A phenylalanine lies exposed on a helix of our target, an HPr family phosphocarrier protein from Brevibacillus, and side chains from both halves of an antibody Fv gather around it.

Here is the target: MRMKKRLSITLRRALEPERMRNIVAKANQFDSYILIEHQNVQINAKSRLSTFGFFGAKQGETIVISAAGADAEEALEDLRSFLASE

And here is the starting antibody: VH: QVQLVQSGAEVRKPGASVTVSCKTSGYTSTRYVIVWVRQAPGQGLEWMGVIDLPLNATYFAQKFKGRVTLTRDTSTSTVFMELSSLRSDDTAIYYCARLQFGVRRGMLFYYIDFWGQGTLVTVSS VL: DIVMTQSPLSLPVTPGEAASISCRSSQSLLDANGNVLLDWYLQKPGQSPQLLIYLLSDRFTGVPHRFSGSGSGTEFTLKISRVEAEDVGVYYCMQTYLTLTFGQGTKVEIK

A model of the two together, with the target as the first chain:
């Protein structure tokens, strides 16, 4: 059975390349497919090249994180907790 | 065993295009991330771009955006770098190399651990 | 854009003596988690580059212990405690904080 989940998060800090390196490291601990969306841009949160580009989501803006897979809820909660604590 | 074997030397005139191939091998070669780096005669190393093979995702250095294309052929485990609108200052040795990733203290990091043998591209009128 | 500046550009050495190569970045390469995202490569004459050091001070597999890296967030040093003849070549620092950028290189050659 595949589980698909979504969360909306208001950023306390911009998604600069340094933060993206943390997010990619955390996302790769899970088997689920994980997407981060902002406005009309979406990226694969497990993609190693997501750390090369500027994603552009700023403080106070909202992103949507979605995951699909057996560990989707665990993945989203871990990422939500990380992003909220900053 | 990780190996990156590049195609042979090329000669081109200004305004033409060139394609350099890089054949990857190793147990997990379909999952490699490959960077391209060039070195003009007597000069240092200059990064051009990167391709993540399983995702077919690319990113290019700003200097080369619009002129460089990176593609893959998964059936032959080969990466291709095409450089267009060639100029004489594009004369260089072009390297493909593997970008390896790790995590330290919760942070993603990377380094280049294996390099191809290099391909000389000469652009002359 | 992160600029990497090496010095000296040419370093004549005598085998058995120590050598020191400097690299400076235009911005800090220290991340929030304490990692310094700076690597060192050696290109021997006629060869492709090879990795020596990553994350400021970690020797890559098979790299002799005479090579050591150290530094701050913006200033970095590669030391060779006792230079051997096979150490000749061009040494490059490289930042990986954002994308990747090489220094201009330091040519080490025997006097």
């Amino acid at each position: 059975m595949r589980m698909k989940k979504r969360l909306s998060i208001t950023l306390r800090r911009a998604l600069e390349p340094e933060r993206m390196r943390n997010i990619v490291a955390k996302a790769n601990q899970f088997d689920s497919y994980i997407l981060i969306e902002h406005q009309n841009v979406q990226i694969n949160a497990k993609s190693r090249l997501s750390t090369f580009g500027f994603f552009g989501a700023k403080q106070g803006e909202t992103i949507v994180i979605s995951a699909a897979g057996a560990d989707a809820e665990e993945a989203l909660e871990d990422l939500r907790s990380f992003l909220a604590s900053e | 065993q990780v190996q990156l074997v590049q195609s042979g030397a090329e000669v081109r005139k200004p305004g033409a295009s060139v394609t350099v191939s890089c054949k990857t091998s190793g147990y997990t070669s379909t999952r490699y991330v490959i960077v391209w780096v060039r070195q003009a005669p007597g000069q240092g190393l200059e990064w051009m771009g990167v391709i993540d093979l399983p995702l077919n995702a690319t990113y290019f250095a700003q200097k080369f955006k619009g002129r460089v294309t990176l593609t893959r052929d998964t059936s032959t485990s080969t990466v291709f770098m095409e450089l267009s609108s060639l100029r004489s200052d594009d004369t260089a040795i072009y390297y493909c190399a593997r970008l390896q990733f790790g995590v330290r203290r919760g942070m993603l990091f990377y380094y280049i651990d294996f390099w191809g043998q290099g391909t000389l591209v000469t652009v002359s009128s | 854009d992160i600029v990497m500046t090496q010095s000296p550009l040419s370093l004549p050495v005598t085998p058995g003596e120590a050598a020191s190569i400097s690299c400076r970045s235009s911005q800090s390469l220290l991340d929030a988690n304490g990692n310094v995202l700076l690597d060192w490569y050696l290109q021997k004459p006629g060869q492709s580059p090879q990795l020596l050091i990553y994350l400021l001070s970690d020797r890559f597999t098979g790299v002799p212990h005479r090579f050591s890296g150290s530094g701050s967030g913006t200033e970095f040093t590669l030391k060779i405690s006792r230079v051997e003849a096979e150490d000749v070549g061009v040494y490059y620092c490289m930042q990986t904080y954002l994308t990747l950028t090489f220094g201009q290189g330091t040519k080490v050659e025997i006097k």

Every structure and every effect on binding here is a computed prediction, and none is measured. Numbering runs sequentially along each chain, without an antibody scheme.

That phenylalanine is target F52, surrounded by heavy-chain W47, V50, Y59, L99 and Y110 and light-chain T99. Nearby, target R48 forms a salt bridge with heavy-chain D52, while a second helix presents target E18, R21 and N22. We compare each mutant with the parent, the best design so far.

## Mutant 1

With heavy-chain F101L and L108Y, predicted recognition of the target is poorer than in the parent. Heavy-chain F101 had rested on target R48, and L108 on target R21 and V24. Now the antibody sits differently: the new leucine meets target G53, and the tyrosine reaches target V41, Q42, I43 and G53. With the whole pose changed, we cannot blame either mutation alone.

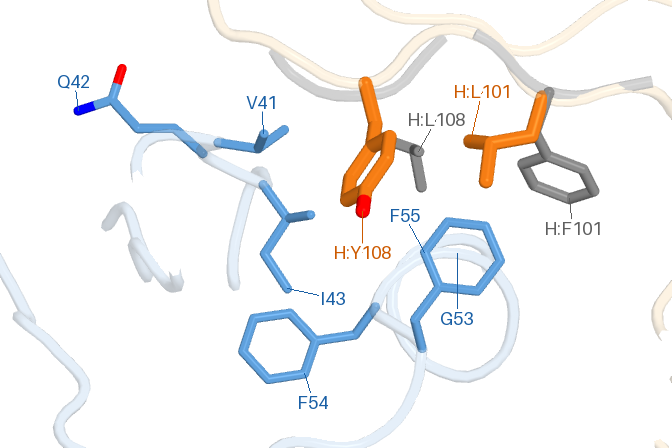
Heavy-chain L108Y and F101L near target V41, Q42, I43 and G53, with the old binder laid onto the new pose, old side chains gray, new ones orange and target residues blue. These views use one predicted model apiece and draw its polar contacts as dashes; the text counts only contacts that most of the models share.

## Mutant 2

Predicted affinity following heavy-chain Y32F and G106D turns out higher. The glycine only grazed target N22 and A25; the aspartate hydrogen-bonds to N22 through its own backbone. Heavy-chain 32 loses a faint contact with target R48, while heavy-chain L108 gains a bond between its backbone and that of target R21. Perhaps the loop seats better against the helix. Both mutations carry forward.

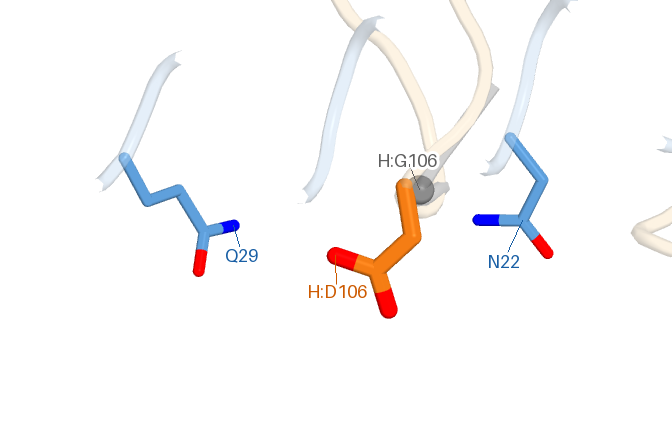
Heavy-chain G106D with target N22 and Q29.

## Mutant 3

The mutant with heavy-chain V50W and Y110F and light-chain L30Y is predicted to engage the target far less strongly than the parent. No reliable pose emerges, so we have no new contacts to read. The valine had fitted against target L49 and F52, where tryptophan may simply be too large.

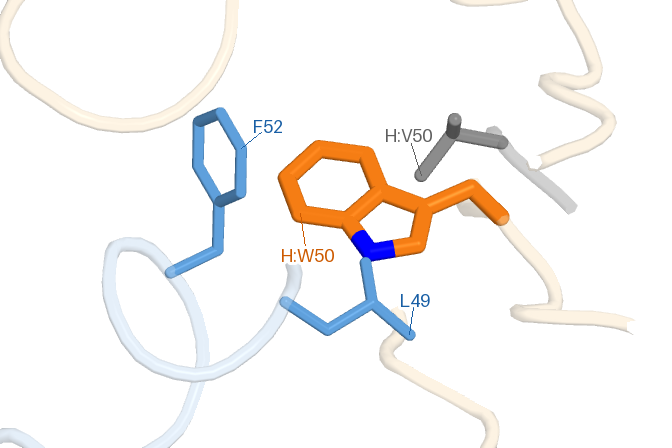
Heavy-chain V50W with target L49 and F52.

## Mutant 4

With heavy-chain P54D and light-chain D31T and T99G, modelled recognition improves. Light-chain 31 keeps touching target E18 but gives up its salt bridge to target R21, which gains a hydrogen bond and packing from heavy-chain Y110. Removing the charge may free the arginine for this new partner. Heavy-chain D54 makes no lasting contact, and light-chain G99 only brushes target F52. All three mutations join the parent.

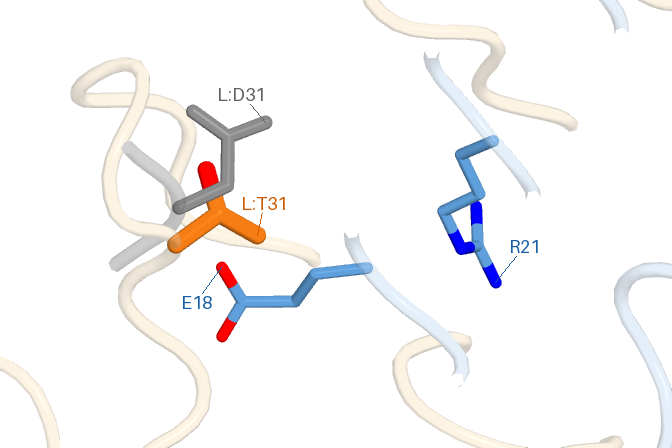
Light-chain D31T with target E18 and R21.

## Mutant 5

Computed affinity after heavy-chain L108I and Y110D is far lower. The isoleucine preserves the leucine's contacts. The aspartate makes salt bridges to target R21 and R48, but the ring that lay against target R21 and F52 is gone, and heavy-chain D52 loses its own bridge to target R48. The new charge pairs apparently cannot make up for those losses.

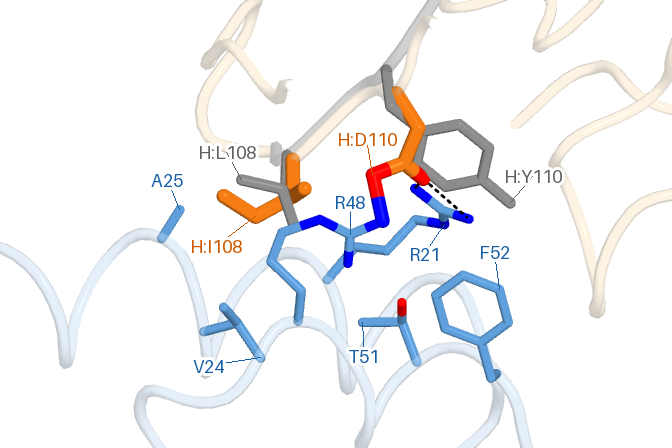
Heavy-chain L108I and Y110D with target R21, V24, R48 and F52.

## Mutant 6

Carrying heavy-chain V103A and Y110F and light-chain T31K, the antibody is expected to bind much more weakly. The phenylalanine keeps target F52 but loses target R21, having no hydroxyl to offer it. The alanine no longer reaches target A25, and the lysine touches target E18 without forming a salt bridge. The missing hydroxyl is one plausible cause among these.

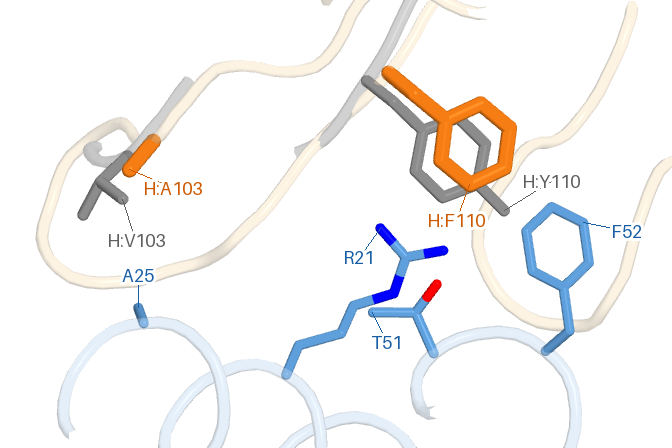
Heavy-chain Y110F and V103A with target R21, A25 and F52.

## Mutant 7

With heavy-chain F101Q and light-chain T31K and L98F, predicted recognition is far poorer. In the parent, these positions lie against target R48, E18 and P17, respectively. The mutant cannot be placed with confidence, so contacts do not tell us what causes the drop.

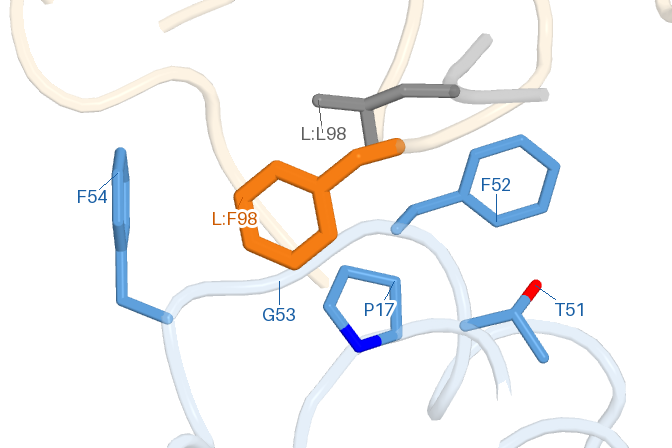
Light-chain L98F with target P17, F52 and F54.

## Mutant 8

Modelled affinity following heavy-chain L108Y and Y110L and light-chain G99H falls sharply. The histidine adds packing and a hydrogen bond to the backbone of target F52, and the new tyrosine stays on target R21 and V24. But target R21 loses heavy-chain 110 altogether, along with its backbone-to-backbone bond to heavy-chain 108. Extra contact at one helix seems a poor trade for a looser hold on the other.

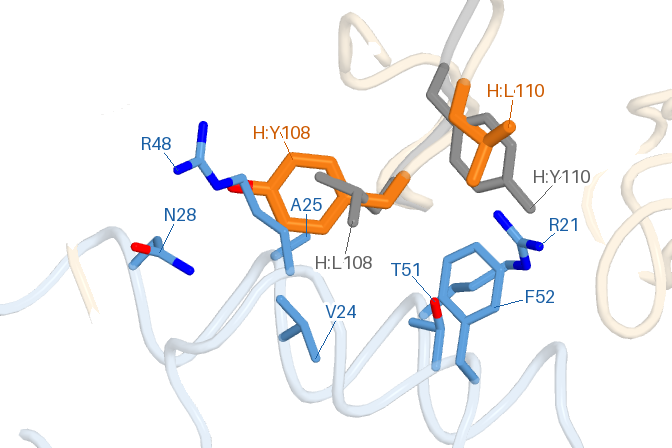
Heavy-chain L108Y and Y110L with target R21, V24, A25 and F52.

## Mutant 9

The mutant with heavy-chain Y59T and Y110I and light-chain Y97A engages far less strongly in the prediction. Three tyrosines go at once. The threonine and isoleucine still touch target F52, but lose target G53 and R21, respectively, and the alanine cannot keep the hydrogen bond to target E18. Merely touching the target's phenylalanine appears insufficient.

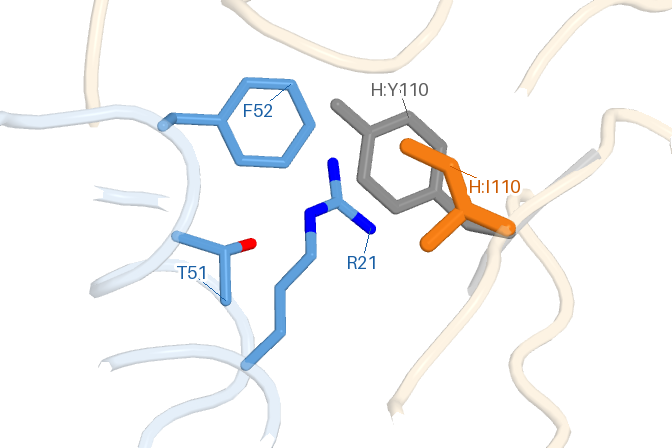
Heavy-chain Y110I with target R21, T51 and F52.

## Mutant 10

With heavy-chain T58N and light-chain T31R and L37M, computed recognition is poorer than in the parent. The new arginine gains a salt bridge to target E18, but the methionine hardly reaches target R21, where leucine had packed. Hydrogen bonds to target R21 and N22 disappear elsewhere, and heavy-chain 58 stays peripheral. Longer side chains may unsettle the fit along this helix.

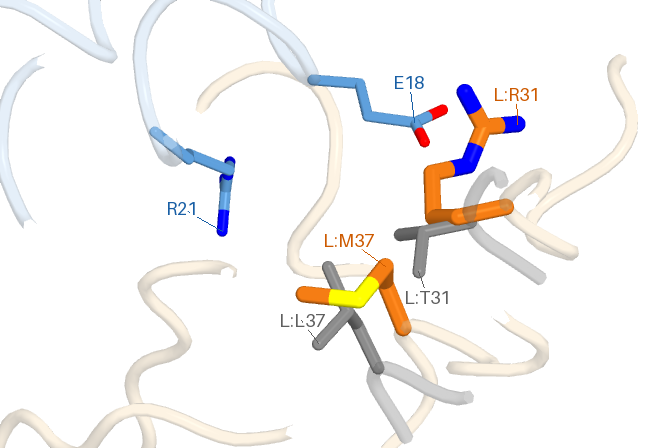
Light-chain T31R and L37M with target E18 and R21.

## Mutant 11

Predicted affinity after heavy-chain A57E, D106E and M107F turns out higher. Heavy-chain 57, previously just skimming target L49, now hydrogen-bonds to target S47. Heavy-chain E106, one carbon longer than aspartate, keeps its backbone bond to target N22 and reaches target K26 for a salt bridge. The phenylalanine covers target E18 and R21, where methionine covered only R21. Any of these may contribute, and all three carry forward.

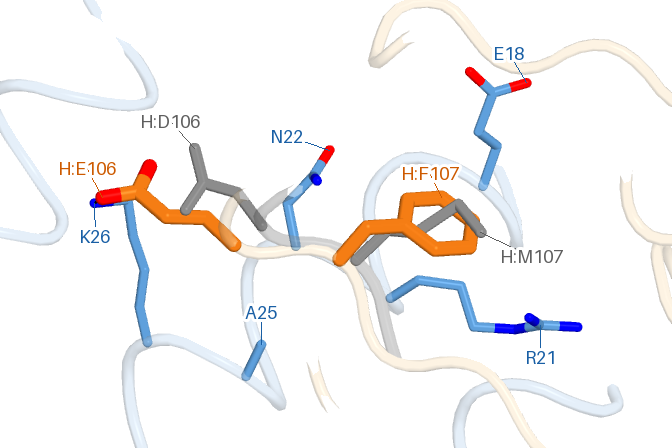
Heavy-chain M107F and D106E with target E18, R21, N22 and K26.

## Mutant 12

Carrying heavy-chain L99I and light-chain L98W, the antibody is predicted to hold the target less strongly. The isoleucine stays on target F52. The tryptophan keeps target P17, adds target G53 and F54, and trades packing on target F52 for a bond to its backbone. Meanwhile, that residue loses heavy-chain W47 and a hydrogen bond from heavy-chain Y59, suggesting that the new contacts displace useful ones.

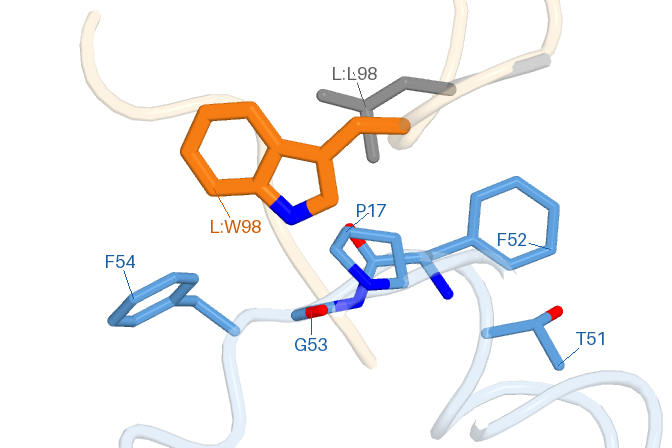
Light-chain L98W with target P17, F52, G53 and F54.

## Mutant 13

With light-chain N33R, T96I and Y97R, modelled recognition is much poorer. Light-chain 33 swaps its hydrogen bond to target N22 for a salt bridge to target E86, the isoleucine adds contact with target F52, and light-chain 97 loses target E18. Heavy-chain Y110 also stops hydrogen-bonding to target R21. Added positive charge may be unwelcome beside that arginine.

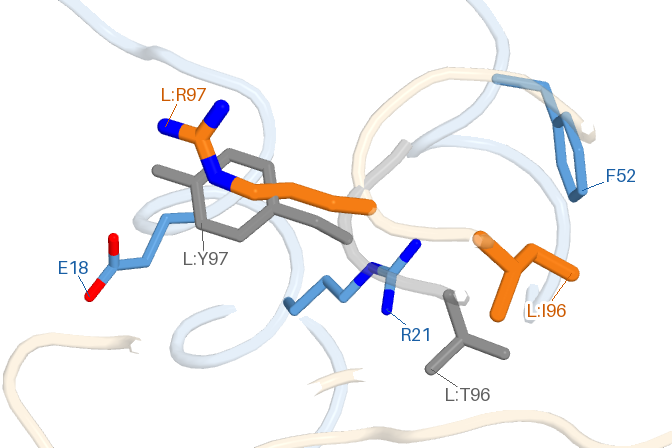
Light-chain Y97R and T96I with target E18, R21 and F52.

## Mutant 14

Computed affinity following heavy-chain E106G and light-chain T31V is essentially unchanged, and we keep the parent. Valine rests on target E18 as the similarly shaped threonine did. Glycine gives up both the bond to target N22 and the bridge to target K26, so those look dispensable, unless the valine compensates.

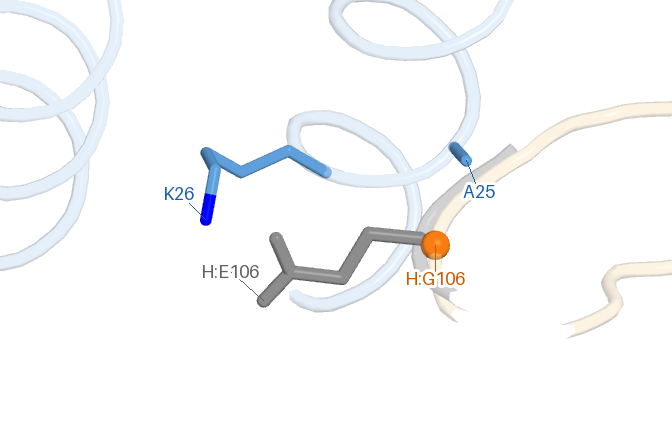
Heavy-chain E106G with target A25 and K26.

## Mutant 15

The mutant with heavy-chain V33I and L99I and light-chain Y97Q is expected to engage less strongly than the parent. The isoleucines keep contact with target R48 and F52, respectively, yet R48 loses its bonds to heavy-chain R31 and D52. The glutamine retains a backbone bond to target R21 but lets go of target E18. Either loss could matter.

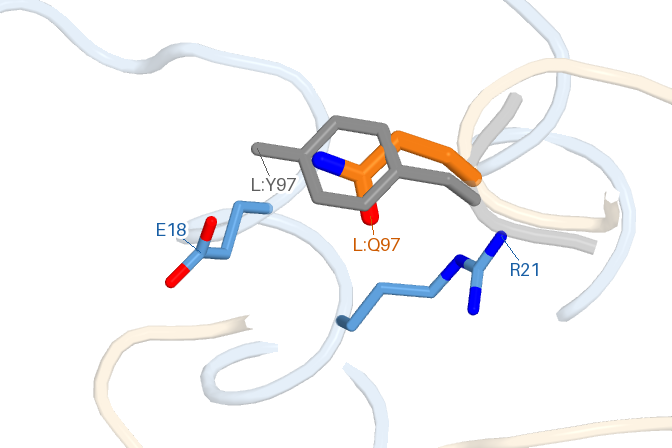
Light-chain Y97Q with target E18 and R21.

## What this target wants

The best design is mutant 11, with a confidently modelled interface and far better predicted binding than the start. It carries heavy-chain Y32F, P54D, A57E, G106E and M107F, and light-chain D31T and T99G.

Here is its sequence: VH: QVQLVQSGAEVRKPGASVTVSCKTSGYTSTRFVIVWVRQAPGQGLEWMGVIDLDLNETYFAQKFKGRVTLTRDTSTSTVFMELSSLRSDDTAIYYCARLQFGVRREFLFYYIDFWGQGTLVTVSS VL: DIVMTQSPLSLPVTPGEAASISCRSSQSLLTANGNVLLDWYLQKPGQSPQLLIYLLSDRFTGVPHRFSGSGSGTEFTLKISRVEAEDVGVYYCMQTYLGLTFGQGTKVEIK

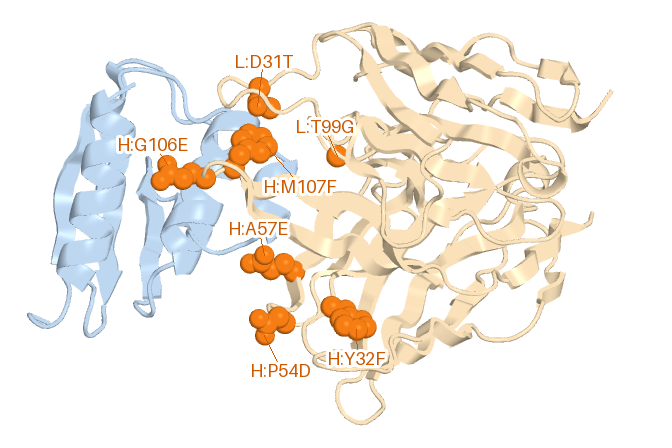
The whole final complex, with the target pale blue, the binder pale orange and side chains that differ from the start as orange spheres.

Because mutations always come in groups, our lessons about single positions are inferences. Above all, the predictions favor tyrosine at heavy-chain 110, whose ring and hydroxyl can serve target F52 and R21 together; every mutant replacing it fares far worse. Around target E18 and R21, they favor leucine at heavy-chain 108, tyrosine at light-chain 97 and a small, neutral threonine or valine at light-chain 31.

They also favor keeping heavy-chain W47, V50, Y59 and L99 and light-chain L98 around target F52, with acidic heavy-chain D52 and aromatic F101 against target R48. Heavy-chain E57 and F107 accompany a gain, while the acid at heavy-chain 106 seems optional. What they discourage is extra bulk around target F52, positive side chains near target R21, and salt bridges bought at the cost of existing packing and hydrogen bonds.